# A nanobody against a Wohlfahrtiimonas hemerythrin domain

The starting design is a nanobody that sits across the helices of a hemerythrin domain-containing protein from Wohlfahrtiimonas. All structures here are computer models, and all binding effects are predicted from those models, not measured.

Target: MKRDPRLIEFSREHHSALKLGLLIKNSDDLPLLIKEIKKAKGMLLNHFAEEETDLLSIMNEMNSPNLVAQFESDHKQLRAYLHQSELALDDVKAFGALLTSHSRFEEKELFQAIQAYWAETETGNQ

Starting nanobody: QVQLVESGGGLVQAGDSLRLSCAASGRPISFYNVGWFRQALGKEREFVAVIGWRGNRTYYTDSVKGRFTISRDNAKNTVYLQMNSLKPEDTAVYYCARSLSTNIEVLLQEGGYTYWGQGTQVTVSS

This is the structural model for those sequences.
Amino acid sequence: MKRDPRLIEFSREHHSALKLGLLIKNSDDLPLLIKEIKKAKGMLLNHFAEEETDLLSIMNEMNSPNLVAQFESDHKQLRAYLHQSELALDDVKAFGALLTSHSRFEEKELFQAIQAYWAETETGNQ
Amino acid sequence: QVQLVESGGGLVQAGDSLRLSCAASGRPISFYNVGWFRQALGKEREFVAVIGWRGNRTYYTDSVKGRFTISRDNAKNTVYLQMNSLKPEDTAVYYCARSLSTNIEVLLQEGGYTYWGQGTQVTVSS
């Protein structure tokens, strides 16, 4: 399914998150990884906040409690990593893995469901 | 850091015109439906107008039809409310808000919106 224009900016942010996740997977250079996570922190926190505000509203219209549960759980855990003052390499690796799996969940499951919902409701209500 | 900032309010006389602006920062407004609401002293916030994210669908509350025009300029990341033939009963704080909902019945109610501006006062004296 083609990405809906209303989700394209979120998807671009996911591509940035996936690049960071890949760097984390492929490197053990902790000072480098901490630097790159710090550079991404502002974008990631804003991304989570905007998704929670706008997309939770849509998920509630869809009555999609399983999507909500995964979405909220992943955001909570990712925020917890981003707010840690010190991250060991194992913590960084866990963060990168979660960031990757969460970004894929949103692209492959959440956004697909939202687009299907919008397609149905726009046809019926517009 | 999404923000919606209303401007253009003021004290005017009955029959005058004002143009309100809703300037967005952060994520582009171009993919959001944008509504204007107003709240008179001692009353609940009420729907005034909404423009669809494509810009081709508009809805107005009955009391402003023919007098108010909602429009958008995506290049300036701004939505406008042109208010002509103002009446004392148009006196209120005017708010803009945005939504990703595709359900028009939801968009006619304040509960359908996820980010709100701080408001701009419009006072129409007789």
């Amino acid at each position: 399914m083609k990405r809906d224009p209303r989700l394209i900016e979120f998807s671009r942010e996911h591509h940035s998150a996936l690049k960071l996740g890949l760097l984390i997977k492929n490197s053990d250079d902790l000072p480098l990884l901490i630097k790159e996570i710090k550079k991404a922190k502002g974008m990631l926190l804003n991304h989570f906040a905007e998704e929670e505000t706008d997309l939770l509203s849509i998920m509630n219209e869809m009555n999609s409690p399983n999507l909500v549960a995964q979405f909220e759980s992943d955001h909570k855990q990712l925020r917890a990593y981003l707010h840690q003052s010190e991250l060991a390499l194992d913590d960084v690796k866990a963060f990168g893995a979660l960031l990757t799996s969460h970004s894929r969940f949103e692209e492959k499951e959440l956004f697909q469901a939202i687009q299907a919902y919008w397609a149905e409701t726009e046809t019926g209500n517009q | 850091q999404v923000q919606l900032v209303e401007s253009g309010g003021g004290l005017v006389q009955a029959g005058d015109s004002l143009r309100l602006s809703c300037a967005a920062s952060g994520r582009p407004i171009s993919f959001y439906n944008v509504g204007w609401f107003r709240q008179a002293l001692g009353k609940e916030r009420e729907f005034v107008a909404v423009i669809g994210w494509r810009g081709n669908r508009t809805y107005y509350t009955d009391s402003v039809k023919g007098r108010f025009t909602i429009s958008r300029d995506n290049a300036k990341n701004t939505v406008y409310l042109q208010m002509n033939s103002l009446k004392p009963e148009d006196t209120a704080v005017y708010y803009c808000a945005r939504s990703l909902s595709t359900n028009i019945e939801v968009l006619l109610q304040e509960g359908g919106y996820t980010y709100w501006g701080q408001g701009t006062q419009v006072t129409v004296s007789s």

Numbering runs sequentially along each chain, without an antibody scheme. The binder's Arg27, in CDR1, pairs with the target's Glu13 and Glu50, while its Tyr32 and Arg98 engage Asp54. Its Phe31 and Trp53 cover the target's Pro5 and Arg6, and CDR3 reaches toward Ile58, Glu61 and Trp118.

Each variant alters the binder and is compared with the parent sequence, the best design so far.

## Around the target's Glu61 and Arg6

Would the Ser101→Ala variant bind the target less well than the parent sequence?

Result: yes, it is predicted to bind less well. This CDR3 serine hydrogen-bonds to the target's Glu61. Alanine lacks the hydroxyl, and the variant finds no reliable placement, suggesting that the bond helps seat the loop.

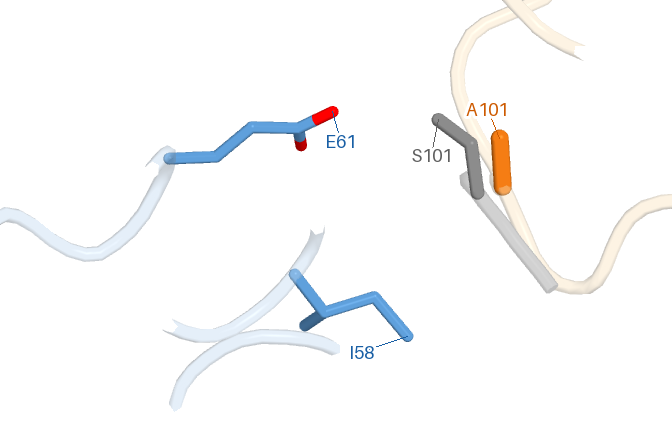
Ser101→Ala near the target's Ile58 and Glu61, with the old side chain gray, the new one orange and target residues blue. In every panel, a dashed line is a polar contact in that particular model; the discussion ignores those that don't recur across predictions.

If Trp53→Glu were built, would it beat the parent sequence?

Result: probably not; the model has it falling short. In CDR2, glutamate trades packing on the target's Pro5 and Arg6 for a salt bridge to Arg6. It also lies near the target's Glu122, so repulsion and lost packing may outweigh the new pair.

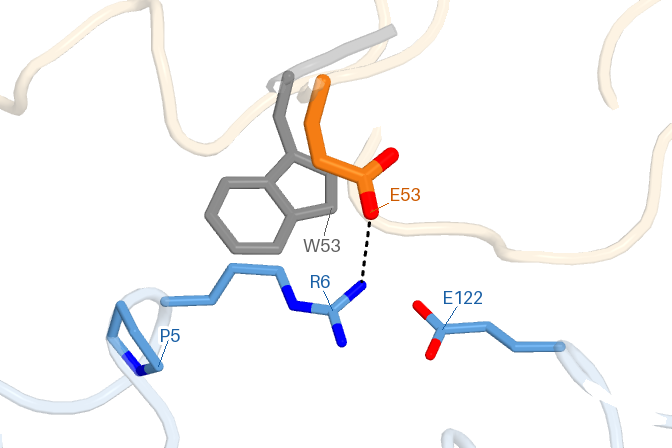
Trp53→Glu with the target's Pro5, Arg6 and Glu122.

What does Tyr32→Ile/Ser101→Tyr/Thr102→Asp do to affinity?

Result: predicted affinity drops sharply. The original residues hydrogen-bond to the target's Asp54, Glu61 and Thr121, respectively. The variant has no dependable pose, and the blame cannot be apportioned.

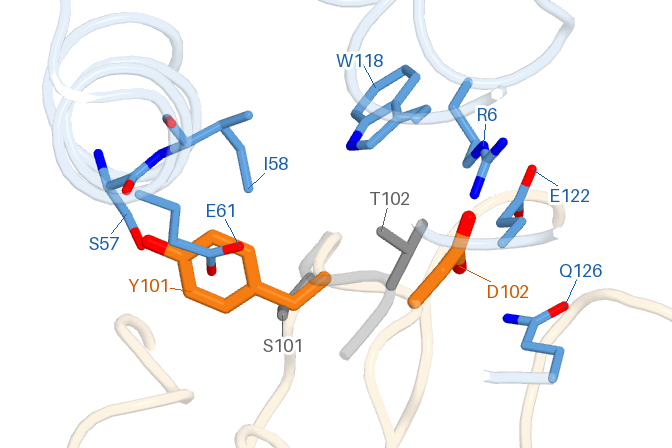
Thr102→Asp and Ser101→Tyr, laid onto the earlier design's pose, near the target's Glu61, Trp118 and Glu122.

Would you expect Phe31→Val to loosen the binder's hold?

Result: no, the predicted hold tightens. Valine in CDR1 still rests on the target's Arg6 but leaves Pro5. The binder's Thr114 also loses its bond to Asp54, and its Tyr115 leaves the target's Thr53. These losses do not explain the gain, but Val31 joins the parent sequence.

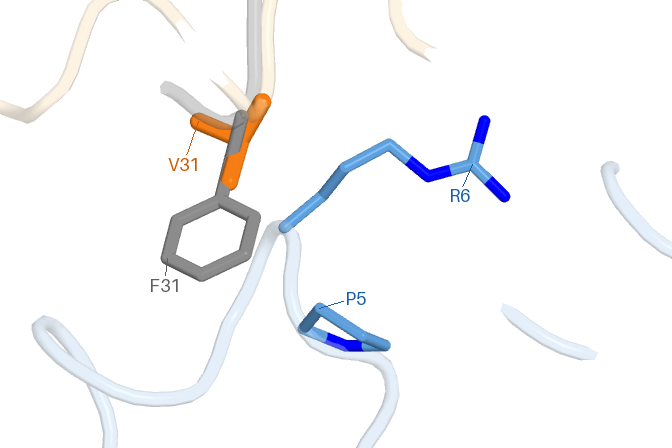
Phe31→Val beside the target's Pro5 and Arg6.

## The acidic patch and the Ile58–Trp118 surface

Could Arg27→Asn boost binding?

Result: no, it is predicted to weaken binding greatly. In the parent sequence, this arginine packs on the target's Phe10 and forms salt bridges with Glu9, Glu13 and Glu50. Short, neutral asparagine manages only a hydrogen bond to Glu50, and the binder's Pro28 and Tyr32 lose packing too. The acidic patch appears to need a long, positive side chain.

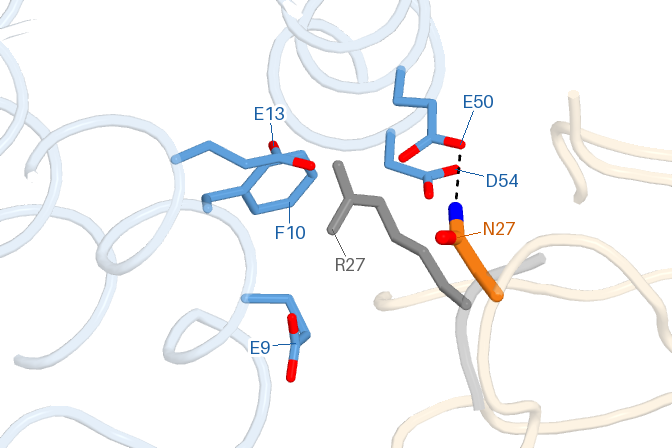
Arg27→Asn among the target's Glu9, Phe10, Glu13 and Glu50.

Following Leu100→Val, how does the binder compare with the parent sequence?

Result: it is predicted to bind far worse. This CDR3 leucine spans the target's Arg6, Asp54, Ile58 and Trp118. Valine keeps Ile58 and Trp118, adding a backbone hydrogen bond to the latter, but seems too short to fill the site.

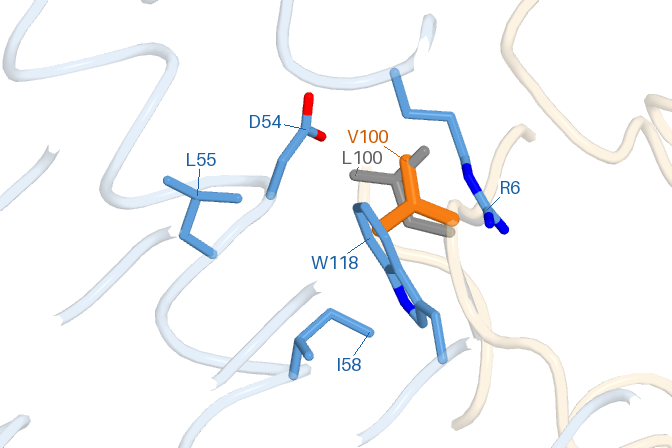
Leu100→Val amid the target's Arg6, Asp54, Ile58 and Trp118.

Would Val31→Ile/Tyr32→Leu/Leu100→Pro bind less well than the parent sequence?

Result: yes, much less well by prediction. No convincing pose emerges. Leucine cannot replace Tyr32's hydrogen bond to the target's Asp54, and proline at 100 shortens the side chain and constrains the backbone. Either could contribute.

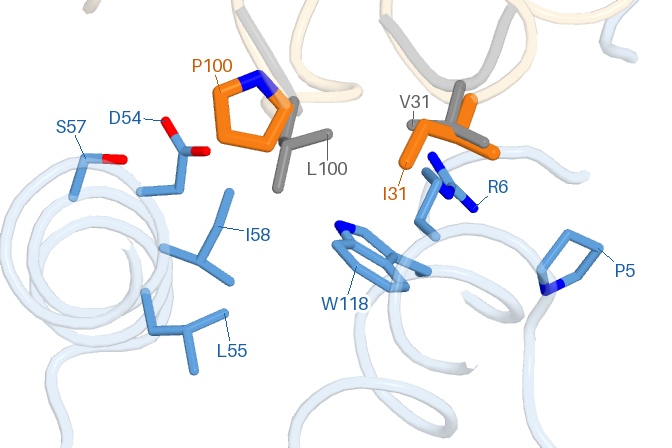
Leu100→Pro and Val31→Ile near the target's Pro5, Arg6, Asp54 and Trp118.

## The rim of the interface

If Arg57→His were made, would it outdo the parent sequence?

Result: probably not; they are predicted to be even. The CDR2 arginine hydrogen-bonds to the backbone of the target's Asn125, whereas histidine leans on Gln126. This contact at the chain's end seems exchangeable, and Arg57 stays.

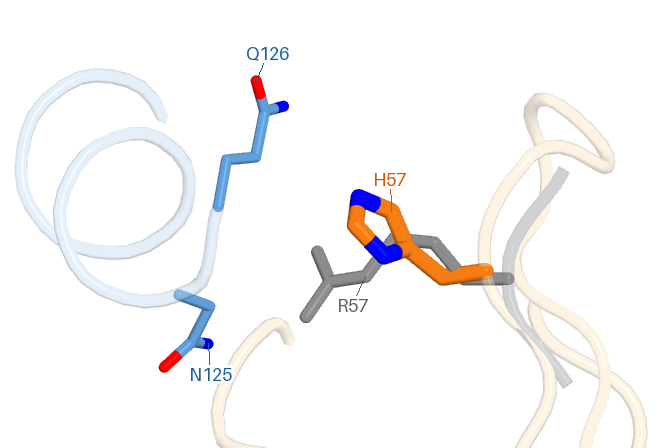
Arg57→His by the target's Asn125 and Gln126.

How does Ser30→Arg/Val31→Asn/Ser101→Thr affect affinity?

Result: there is no discernible predicted effect. Where Ser30 has no stable contact, arginine only grazes the target's Glu9. Asn31 still packs on Arg6, and Thr101 preserves the bond to Glu61. The parent sequence stands.

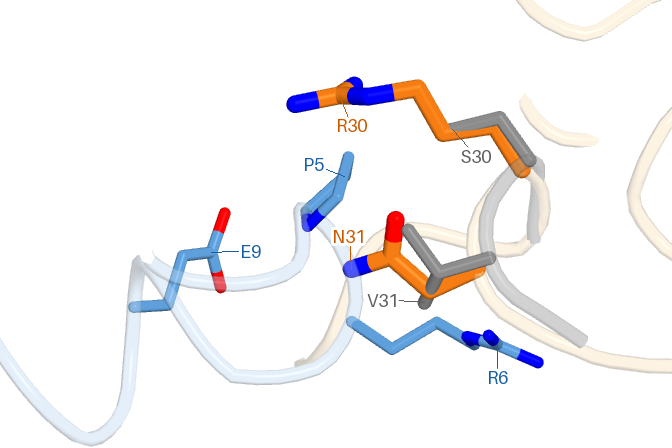
Val31→Asn and Ser30→Arg near the target's Pro5, Arg6 and Glu9.

## CDR3 along the target's helices

Would you expect Arg98→Ala/Ser101→Asn/Thr102→Leu to loosen the hold?

Result: yes, the modelled hold loosens greatly. Alanine cannot form Arg98's salt bridge to the target's Asp54, and the hydroxyls that bond to Glu61 and Thr121 also go. With no settled pose, their separate effects are unknown.

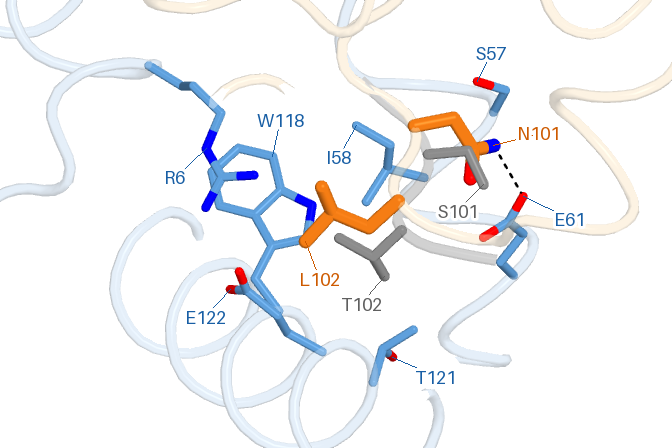
Thr102→Leu and Ser101→Asn near the target's Glu61, Trp118, Thr121 and Glu122.

Could Val106→Leu strengthen binding?

Result: yes, it is predicted to do so. Valine hardly reaches the target's Glu61, while the longer leucine packs against it, plausibly along the side chain's nonpolar stem. Leu106 is carried forward.

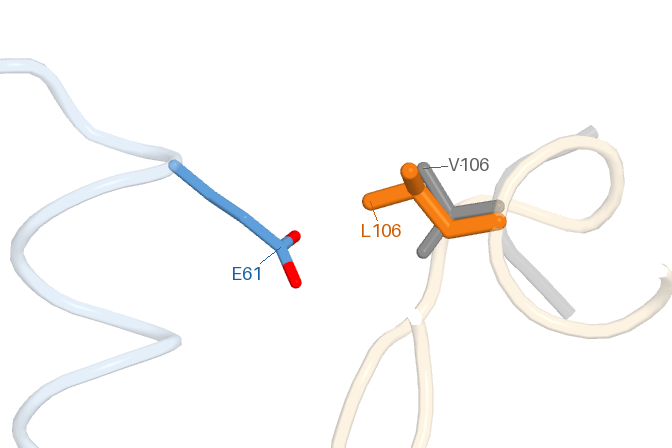
Val106→Leu against the target's Glu61.

After Trp53→Thr/Arg57→Leu/Thr102→Tyr, how does the binder compare?

Result: predicted binding is far worse than the parent sequence's. The binder's Trp53 covers the target's Pro5 and Arg6 and bonds to Glu122; threonine merely brushes Arg6. Leu57 loses the bond to Asn125, and Tyr102 gains one to Arg6 but gives up Thr121. Losing the tryptophan is a plausible cause, though it is not isolated here.

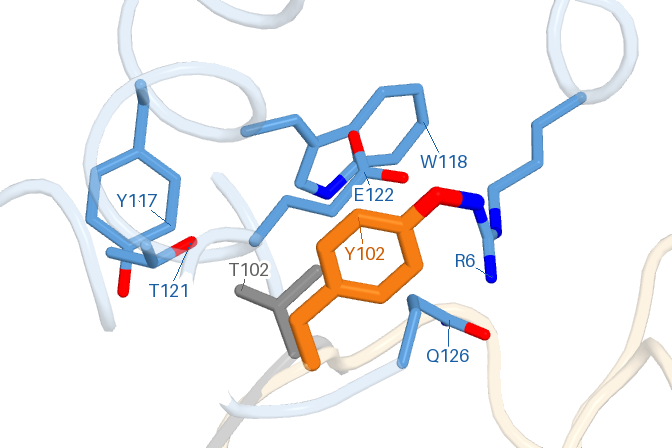
Thr102→Tyr among the target's Arg6, Trp118, Thr121 and Glu122.

Would Gly52→Asn/Thr102→Val/Ile104→Val bind less well than the parent sequence?

Result: no, it is predicted to bind better. Val102 gives up the hydrogen bond to the target's Thr121 but packs on it and Tyr117, keeping Trp118 and Glu122. A threonine-shaped nonpolar residue may suit these aromatic neighbours. Position 52 still has no lasting contact, and 104 still only skims Asn125. Credit belongs to the set, and all three are kept.

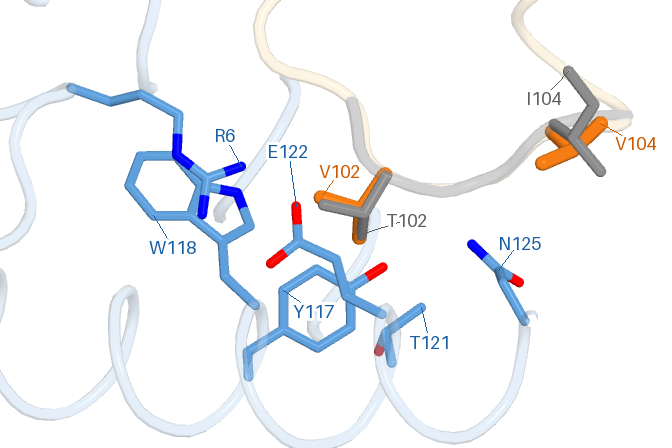
Thr102→Val and Ile104→Val near the target's Tyr117, Trp118, Thr121 and Asn125.

Built on its own, would Ser101→Thr beat the parent sequence?

Result: probably not; the prediction is a tie. Threonine keeps the hydrogen bond to the target's Glu61, though the binder's Val102 slips off Tyr117. Given the alanine result, a hydroxyl on a small side chain seems to be what matters. Ser101 remains.

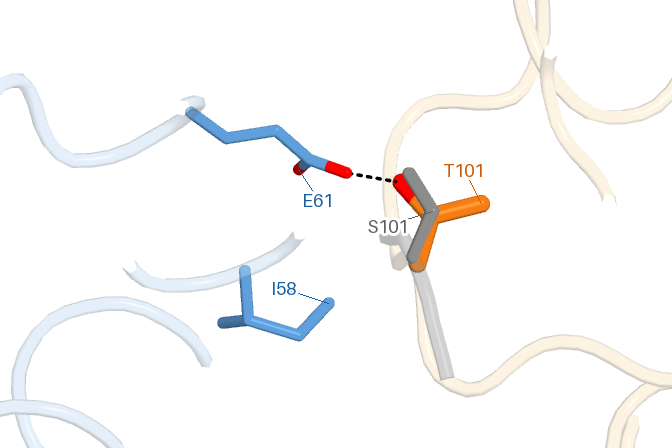
Ser101→Thr beside the target's Ile58 and Glu61.

## CDR1 and CDR3 near the target's Arg6

What is the effect of Val31→Leu/Leu100→Ile/Leu106→Pro on affinity?

Result: computed affinity falls steeply. Leu31 adds packing on the target's Pro5, but Ile100 loses Arg6 and a backbone bond to Trp118, and Pro106 leaves Glu61. The binder's Arg27 also loses its salt bridges. New hydrogen bonds from the binder's Arg27 and Asn103 apparently cannot compensate.

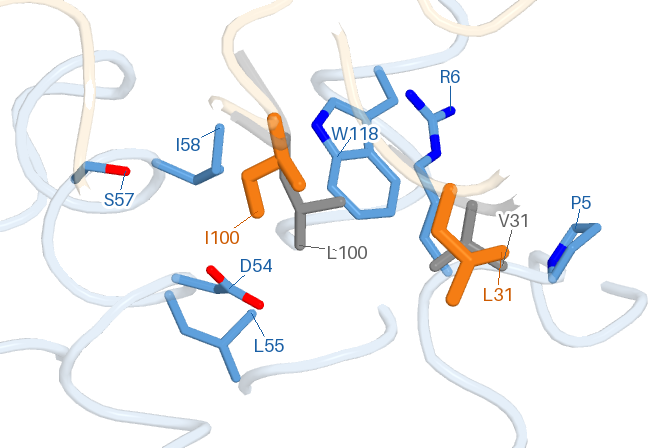
Leu100→Ile and Val31→Leu near the target's Pro5, Arg6, Ile58 and Trp118.

Would you expect Ser30→Arg/Val31→Asn/Tyr113→Met to loosen the hold?

Result: no, it is predicted to tighten. Arg30 now forms a salt bridge with the target's Glu9, taking over from Arg27, and Asn31 hydrogen-bonds to Glu9 while still packing on Arg6. Neither residue at 113 touches the target steadily. The same CDR1 pair was in an earlier variant that only tied, so any benefit may depend on the surrounding substitutions. All three are adopted.

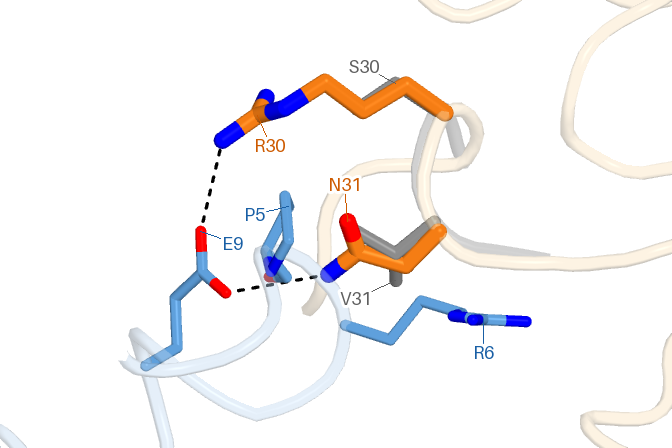
Val31→Asn and Ser30→Arg with the target's Pro5, Arg6 and Glu9.

## The whole interface

This last variant is the best overall, with a confidently modelled interface and far better predicted binding than the start. It carries Ser30→Arg/Phe31→Asn/Gly52→Asn/Thr102→Val/Ile104→Val/Val106→Leu/Tyr113→Met.

Final nanobody: QVQLVESGGGLVQAGDSLRLSCAASGRPIRNYNVGWFRQALGKEREFVAVINWRGNRTYYTDSVKGRFTISRDNAKNTVYLQMNSLKPEDTAVYYCARSLSVNVELLLQEGGMTYWGQGTQVTVSS

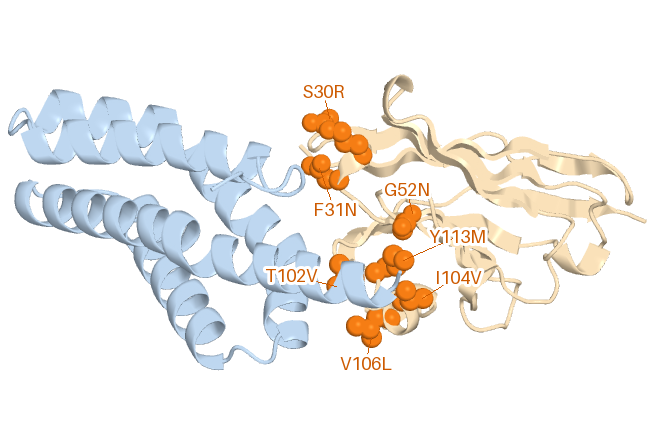
The final complex, with the target pale blue, the binder pale orange and side chains that differ from the start as orange spheres.

What does this target want from a binder? The predictions favor positive charges and hydrogen-bond donors facing its acidic residues. The binder's Arg27 serves Glu13 and Glu50, its Tyr32 and Arg98 serve Asp54, and serine or threonine at 101 serves Glu61. Arg30 and Asn31 can engage Glu9 in a suitable background.

They also favor well-fitted packing: leucine at binder position 100 against the target's Ile58 and Trp118, tryptophan at 53 over Arg6, leucine at 106 on Glu61 and, less certainly, valine at 102 by Tyr117. They disfavor a short neutral residue at 27, a shorter side chain at 100, loss of the hydroxyl at 101, and an acid at 53 beside the target's Glu122.